# Designing a nanobody against Prevotella sigma-70 region 2

Phe67 is the landmark of this site: an aromatic side chain on a helix of the target, with Leu24, Met68 and Leu71 close by and arginines such as Arg23, Arg30 and Arg158 around them. The target is region 2 of a sigma-70 factor from Prevotella, the part of the protein that recognizes the promoter −10 element. The binder is a nanobody, and both chains are numbered sequentially.

Structures and outcomes alike are computed, not measured: likely, but unverified, predictions from a structural model.

Target sequence: MDVTQFKQLFLPCSNQLYNIAFRLTHDVQRAEDLVQETYLRLWTKRNSLDKVEHILTYSVGVLRHIFMDQLRSNKMAMSQKPVEDYPLSTETDLPRTIDASNQYKRLLQLISNLPDPQGKVMMMRDIEDRSYAEISDEMELSEVNIRSILSRARKRVRQLLIEN

Starting binder sequence: QVQLQESGGGLVQPGGSLRLSCAASGSISSILHMGWYRQVPGKERELVATIWIDGNTNFADSARGRFTISRGNAKNTVYLQMNNLKPEDTAVYYCWSMLLDYLFIETWGQGTQVTVSS

Here is the predicted structure of the unmutated complex.
């Protein structure tokens, strides 16, 4: 995949990726850096991406993985608890590790298995970062109902993520 | 689940100081970062300050040099020290937090009014 093809496939997501990065970081500079690192990793793996069906969902997975890697390193450095049990985050720096990251794929699977409309609402809100107003319009649900649905969906997914 | 309770708002004269507190209840070890937004009626919420789990902080330009943000020893409380307050700082101040889990769920407080009037 050359530069022109890569830009045509992945750059249309840039505004959504930035919005997601800002929601995670609440910091303009950190969000910009996270998006840049995301595109660098997507570019690095570009020759394995020609069959990706959901460009945004895949790119969000890469972005979230980079974010988690940064947190693991920072949590070790600043924790007031003993952290000698935390491994170094070297395993999260490998491109193959990002592609083989089962946690994000498992998260998407768990969301898709939720009863309707929980899965669709959670996907739009927590993965795609769609606003409550946009979800309300698309799903024909009140924002109060959307918040209630999300509360139950998030609780269920969190429980399932803890279970092996 | 994290629940947030703000306190410390009120009325102050220009040049004065206030200290806002936000107490989180629930799983404190799962809080990634915390911070403060503020909202003037009829305008969007704007970032004031953030503090990350690593201790790094960030401030809006309007707050830089006048405000400081810190976390308590148990990491369950965040403080915003606001010095040299100006009428432009009048707003509702909201605490927010994000959990350290794969879901990255935001939680918001109810808000506390800060009024700076001459």

In the starting design, binder residues Leu32, Trp52 and Phe104 pack on Phe67, while Asp54, Asp101 and Glu106 form salt bridges with Arg30, Arg158 and Arg23. Each design below is compared with the current lead, the best design so far, which is at first this starting binder.

## 1. W52T + D54G + Y102D

Carrying W52T + D54G + Y102D, the complex with the target appears far less stable than the current lead, which stays in place. In CDR2, Trp52 packs on Thr25, Arg30, Phe67 and Leu71, and Asp54 bridges to Arg30. In CDR3, Tyr102 packs on Gln103 and its backbone hydrogen-bonds to Arg64. The model finds no reliable placement for the replacements. A likely reason is that threonine offers little hydrophobic surface and glycine no charge.

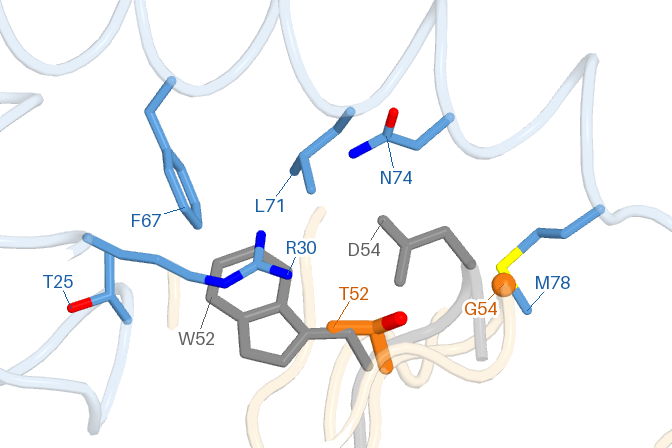
W52T and D54G laid onto the earlier pose, with the old side chains gray, the new ones orange and target residues including Arg30, Phe67 and Leu71 blue. In every panel, a dashed line is a polar contact in that particular model; the text counts only contacts that most of the models share.

## 2. I53D + D54E

For the I53D + D54E variant, binding to the target probably deteriorates, so the starting binder remains the lead. Ile53, in CDR2, packs on Met78; Asp53 instead forms a salt bridge with the target's Lys75. Next to it, Glu54 keeps contact with Met78 but loses the salt bridge to Arg30 and the hydrogen bond to Asn74. The binding pose shifts, and His33 also loses its hydrogen bond to the backbone of Leu24. One bridge seems to be traded for another, at the cost of hydrophobic contact.

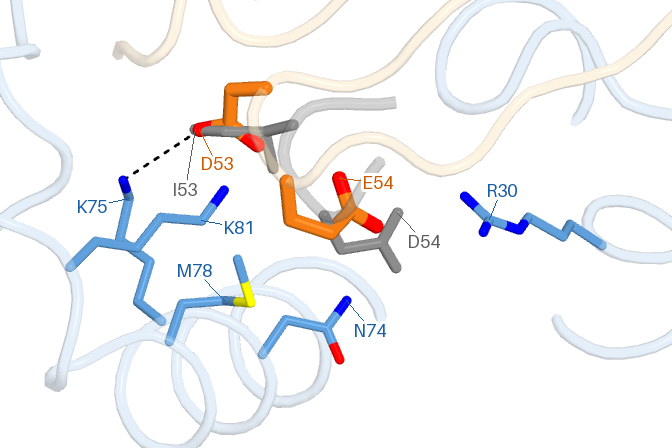
I53D and D54E beside target residues Arg30, Asn74, Lys75, Met78 and Lys81.

## 3. I53A + Y102R + F104Q

I53A + Y102R + F104Q, when placed in the current lead, is predicted to shift binding to the target strongly and unfavorably; none of the three is kept. Ile53 packs on Met78, Tyr102 on Gln103, and Phe104, in CDR3, on Leu24, Phe67 and Met68. No trustworthy pose emerges for the variant. Polar glutamine is probably a poor replacement for phenylalanine in so hydrophobic a spot, though the three effects cannot be separated.

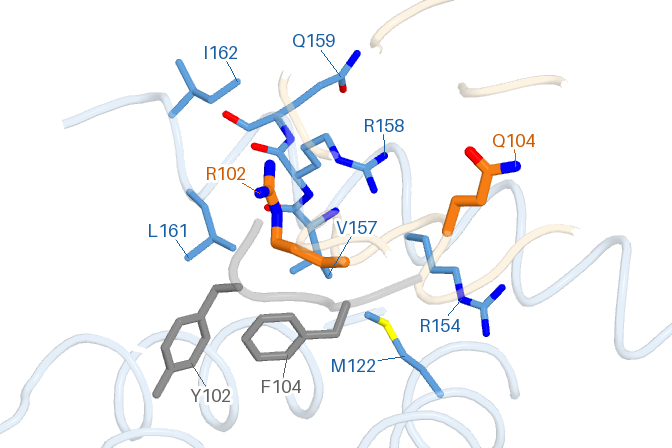
Y102R and F104Q laid onto the earlier pose, near target residues Met122, Arg154, Arg158 and Leu161.

## 4. S29R + W52F

Computationally, the binder carrying S29R + W52F binds favorably compared with the current lead, and both substitutions are carried forward. Ser29, in CDR1, has no steady contact, and Arg29 only grazes Pro87, Thr92 and Asp93. Phe52 still packs on Phe67 but gives up Trp52's contacts with Thr25, Arg30 and Leu71. The pose shifts: His33 now packs on Leu24 and His26, while Tyr37 loses His26. Phenylalanine presumably suits this spot because it stays aromatic, but the contacts do not show how much either substitution contributes.

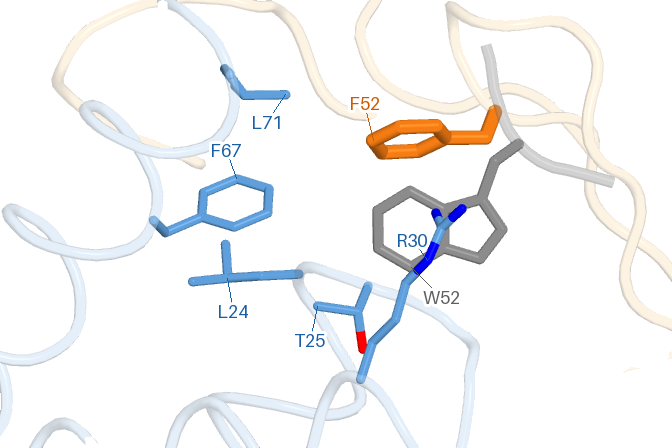
W52F beside target residues Leu24, Thr25, Arg30, Phe67 and Leu71.

## 5. H33M + Y102D + I105T

Predicted affinity after H33M + Y102D + I105T stands far below that of the current lead, which keeps its own residues here. In that lead, the His33 side chain hydrogen-bonds to the backbone of Leu24, Tyr102 packs on Pro95 and Gln103, and Ile105, in CDR3, packs on Met122, Asp126 and Arg154. The new contacts cannot be read with confidence. Methionine cannot replace histidine's hydrogen bond, which may be part of the loss.

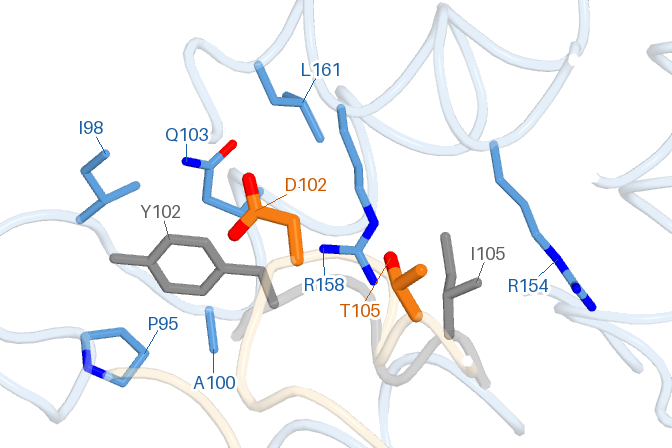
Y102D and I105T laid onto the earlier pose, near target residues Pro95, Gln103, Arg154 and Arg158.

## 6. L103F + F104L

Our model suggests that L103F + F104L strongly hinders recognition of the target, and the lead is unchanged. Both residues sit in CDR3. Phe103 still packs on Leu107 and Arg158 and adds Met122, Arg154 and Val157, but the backbone hydrogen bond to Arg64 disappears. Leu104 keeps Leu24 and gains Arg23, yet loses Phe67 and Met68. With the pose shifted, Thr50 also loses its hydrogen bond to His26. The lost aromatic contact with Phe67 plausibly matters.

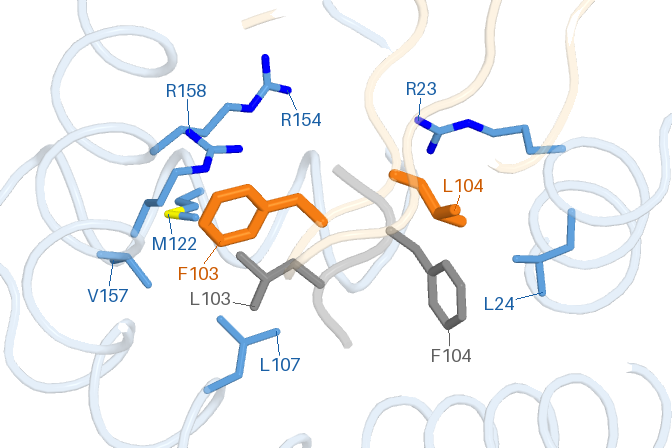
L103F and F104L beside target residues Arg23, Leu24, Leu107, Met122 and Arg158.

## 7. G55K + L100F

Carrying G55K + L100F, the complex with the target appears far less stable than the current lead, so neither substitution stays. Gly55, in CDR2, lies at the edge of contact with Lys81. Leu100, in CDR3, packs on Met68, Leu71 and Leu94. The variant's own contacts remain unresolved. Lysine brings a positive charge towards Lys81, a probable source of repulsion, and phenylalanine may be too bulky for the space leucine fills.

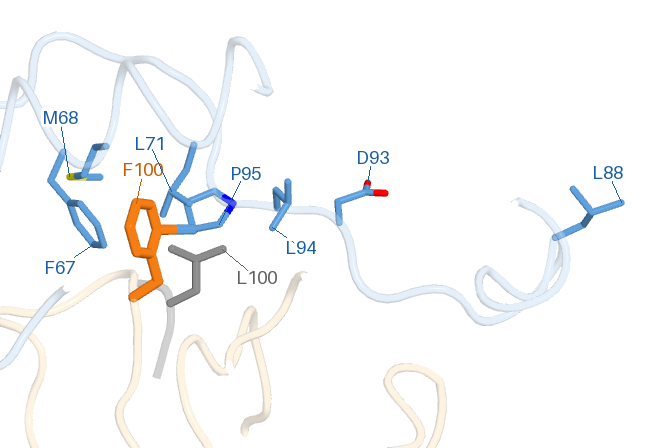
L100F beside target residues Phe67, Met68, Leu71 and Leu94.

## 8. D54G + Y102D + I105S

For the D54G + Y102D + I105S variant, binding to the target probably deteriorates sharply, and the lead holds. Asp54 bridges to Arg30, Tyr102 packs on Pro95 and Gln103, and Ile105 packs on Met122, Asp126 and Arg154. What replaces these contacts is uncertain. The changes remove a charge and two sizeable side chains, which fits the loss without ranking the causes.

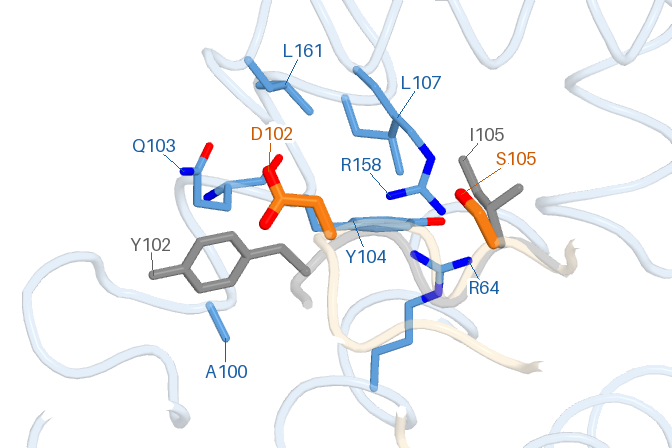
Y102D and I105S laid onto the earlier pose, near target residues Arg64, Gln103, Leu107 and Arg158.

## 9. L32N + N58L

L32N + N58L, when placed in the current lead, is predicted to shift binding to the target strongly and unfavorably; both are dropped. Leu32, in CDR1, packs on Phe67, and Asn58, in CDR2, packs on His26. The model is unsure where the new side chains go. Asparagine is probably too polar to face Phe67 well; the effect of leucine at 58 is left open.

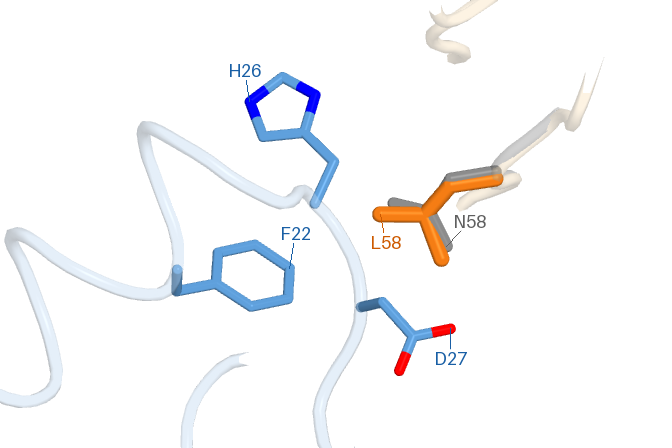
N58L laid onto the earlier pose, near target residues Phe22, His26 and Asp27.

## 10. Y102N + I105T

Computationally, the binder carrying Y102N + I105T binds very unfavorably compared with the current lead, which is retained. The contacts at stake are Tyr102's packing on Pro95 and Gln103 and Ile105's on Met122, Asp126 and Arg154. No dependable pose shows their fate. Both replacements are smaller and more polar, so lost packing is the likeliest explanation.

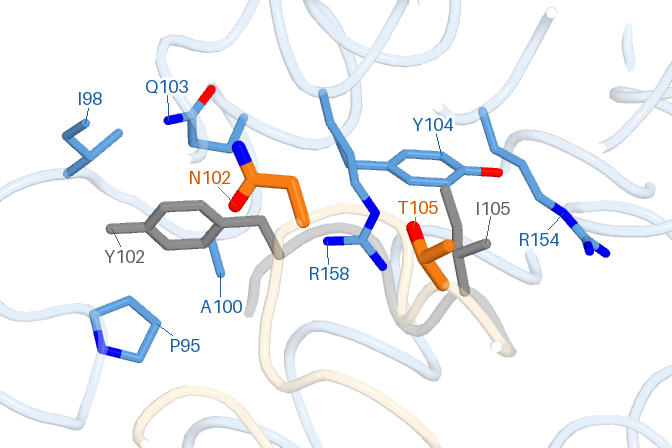
Y102N and I105T laid onto the earlier pose, near target residues Pro95, Gln103, Arg154 and Arg158.

## 11. T50E + Y102F

Predicted affinity after T50E + Y102F stands far below that of the current lead, which is left as it was. Thr50, in CDR2, hydrogen-bonds to His26 and packs on it. Phe102 differs from tyrosine only by a missing hydroxyl, and the hydrogen bond from residue 102 to Arg64 comes from the backbone. The known contacts therefore do not explain a penalty at 102, and the larger, charged glutamate at 50 may be the greater disturbance.

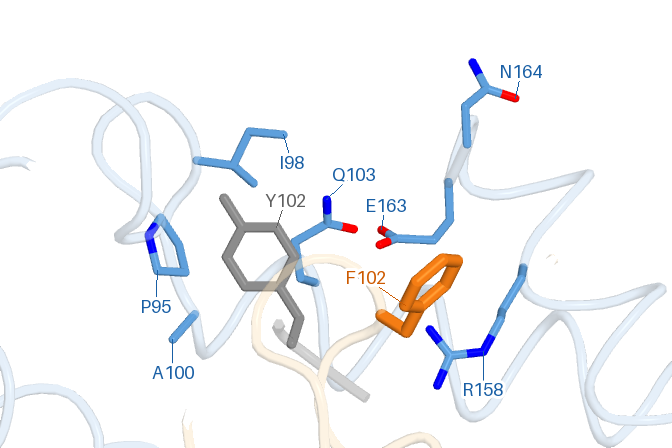
Y102F laid onto the earlier pose, near target residues Pro95, Gln103 and Arg158.

## 12. G55S + L99F + D101L

Our model suggests that G55S + L99F + D101L strongly hinders recognition of the target, and the lead goes on without them. Gly55 and Leu99 make only marginal contact, with Lys81 and Arg158 respectively. Asp101, in CDR3, forms a salt bridge with Arg158. The variant's pose is too uncertain to interpret, but leucine cannot form that bridge, which probably contributes.

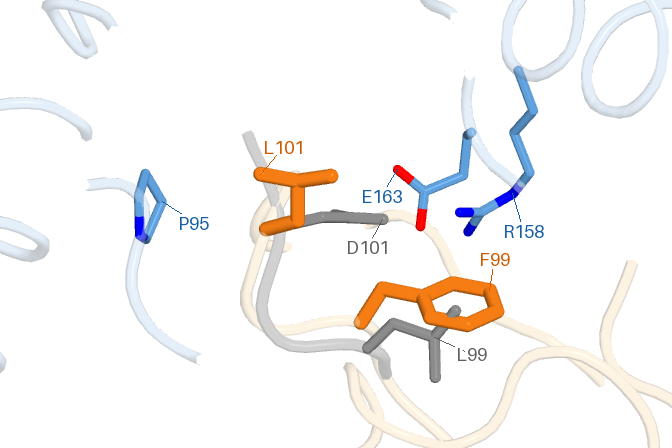
L99F and D101L laid onto the earlier pose, near target residues Pro95, Arg158 and Glu163.

## 13. L99R + F104E

Carrying L99R + F104E, the complex with the target appears far less stable than the current lead, and neither substitution is adopted. Leu99 has a slight contact with Arg158, whereas Phe104 packs on Leu24, Arg64, Phe67 and Met68. The new interactions cannot be assigned. Arginine at 99 puts like charges near each other, and glutamate at 104 puts a charge among hydrophobic residues; either could plausibly hurt.

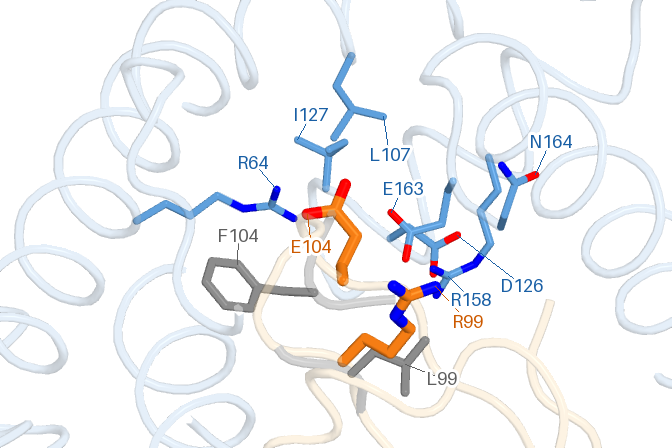
L99R and F104E laid onto the earlier pose, near target residues Arg64, Leu107, Asp126 and Arg158.

## 14. I53V + L99F + L100I

For the I53V + L99F + L100I variant, binding to the target probably improves, and all three substitutions join the lead. Val53 packs on Ala77, where Ile53 packed on Leu88 and made a backbone hydrogen bond to Lys81. Phe99 has no steady contact. Ile100 keeps Met68 and Leu71 but loses Leu94. As the pose shifts, Gln1 gains hydrogen bonds to Arg158 and the backbone of Lys155, while Tyr102 loses Arg64, Pro95 and Gln103. The new contacts at Gln1 may help offset those losses, but no single substitution can be credited.

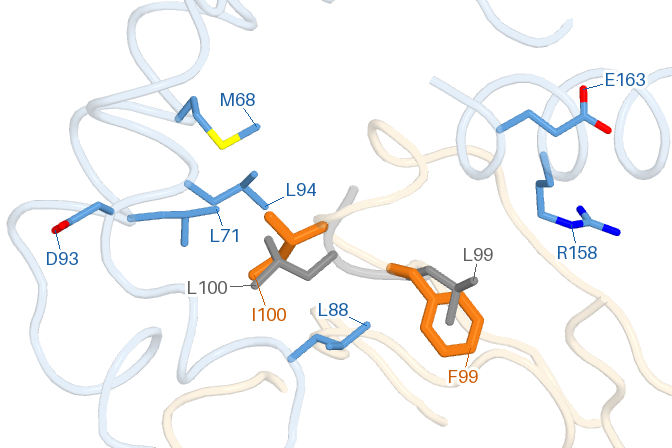
L99F and L100I beside target residues Met68, Leu71, Leu94 and Arg158.

## 15. L32D + N56K + E106Y

L32D + N56K + E106Y, when placed in the current lead, is predicted to shift binding to the target strongly and unfavorably; the lead does not change. Leu32 packs on Phe67 and Leu71, Asn56 has no steady contact, and Glu106, in CDR3, forms salt bridges with Arg23 and Arg154. The replacements have no clear placement. Aspartate is a poor match for a hydrophobic patch, and tyrosine lacks the charge that pairs with the arginines, so both probably contribute.

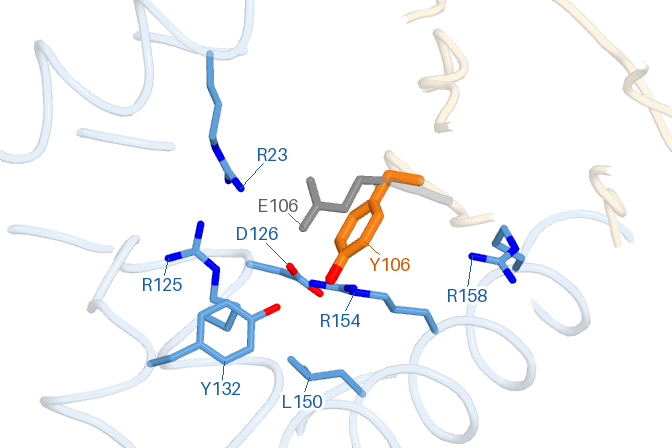
E106Y laid onto the earlier pose, near target residues Arg23, Asp126, Arg154 and Arg158.

## The best design

The overall best is the starting binder with S29R + W52F + I53V + L99F + L100I, predicted to bind far better than the start.

Final binder sequence: QVQLQESGGGLVQPGGSLRLSCAASGSIRSILHMGWYRQVPGKERELVATIFVDGNTNFADSARGRFTISRGNAKNTVYLQMNNLKPEDTAVYYCWSMFIDYLFIETWGQGTQVTVSS

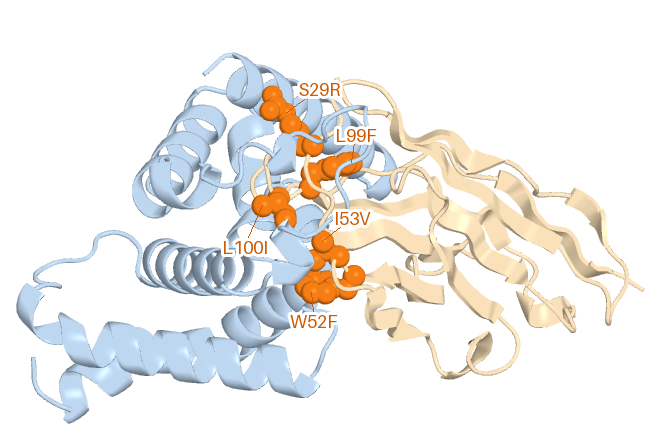
The whole final complex, with the target pale blue, the binder pale orange and the side chains that differ from the start as orange spheres.

## What this target wants from a binder

The predictions favor a hydrophobic core facing Phe67, Met68 and Leu71: leucine at 32, phenylalanine at 52 and 104, and isoleucine at 100. Polar or charged replacements at 32 and 104 appear only in losing designs, as does leucine at 104. At 53, a modest hydrophobic side chain such as valine fits the best design, while aspartate and alanine occur only in weaker ones.

Around that core, acidic side chains suit the arginines: Asp54 for Arg30, and Glu106 for Arg23 and Arg154. Asp101 is less certain, since its bridge to Arg158 is absent from the final interface. His33, Thr50 and Asn58 gather around His26 and are best left alone.

At the far end of CDR3, keep Tyr102 and Ile105, which pack on Arg158 in the final model. Every replacement tried at either position falls in a losing design, even the mild Y102F. Avoid adding positive charge near Lys81 or Arg158. All these substitutions were tested in combination, so each position's own share remains an inference.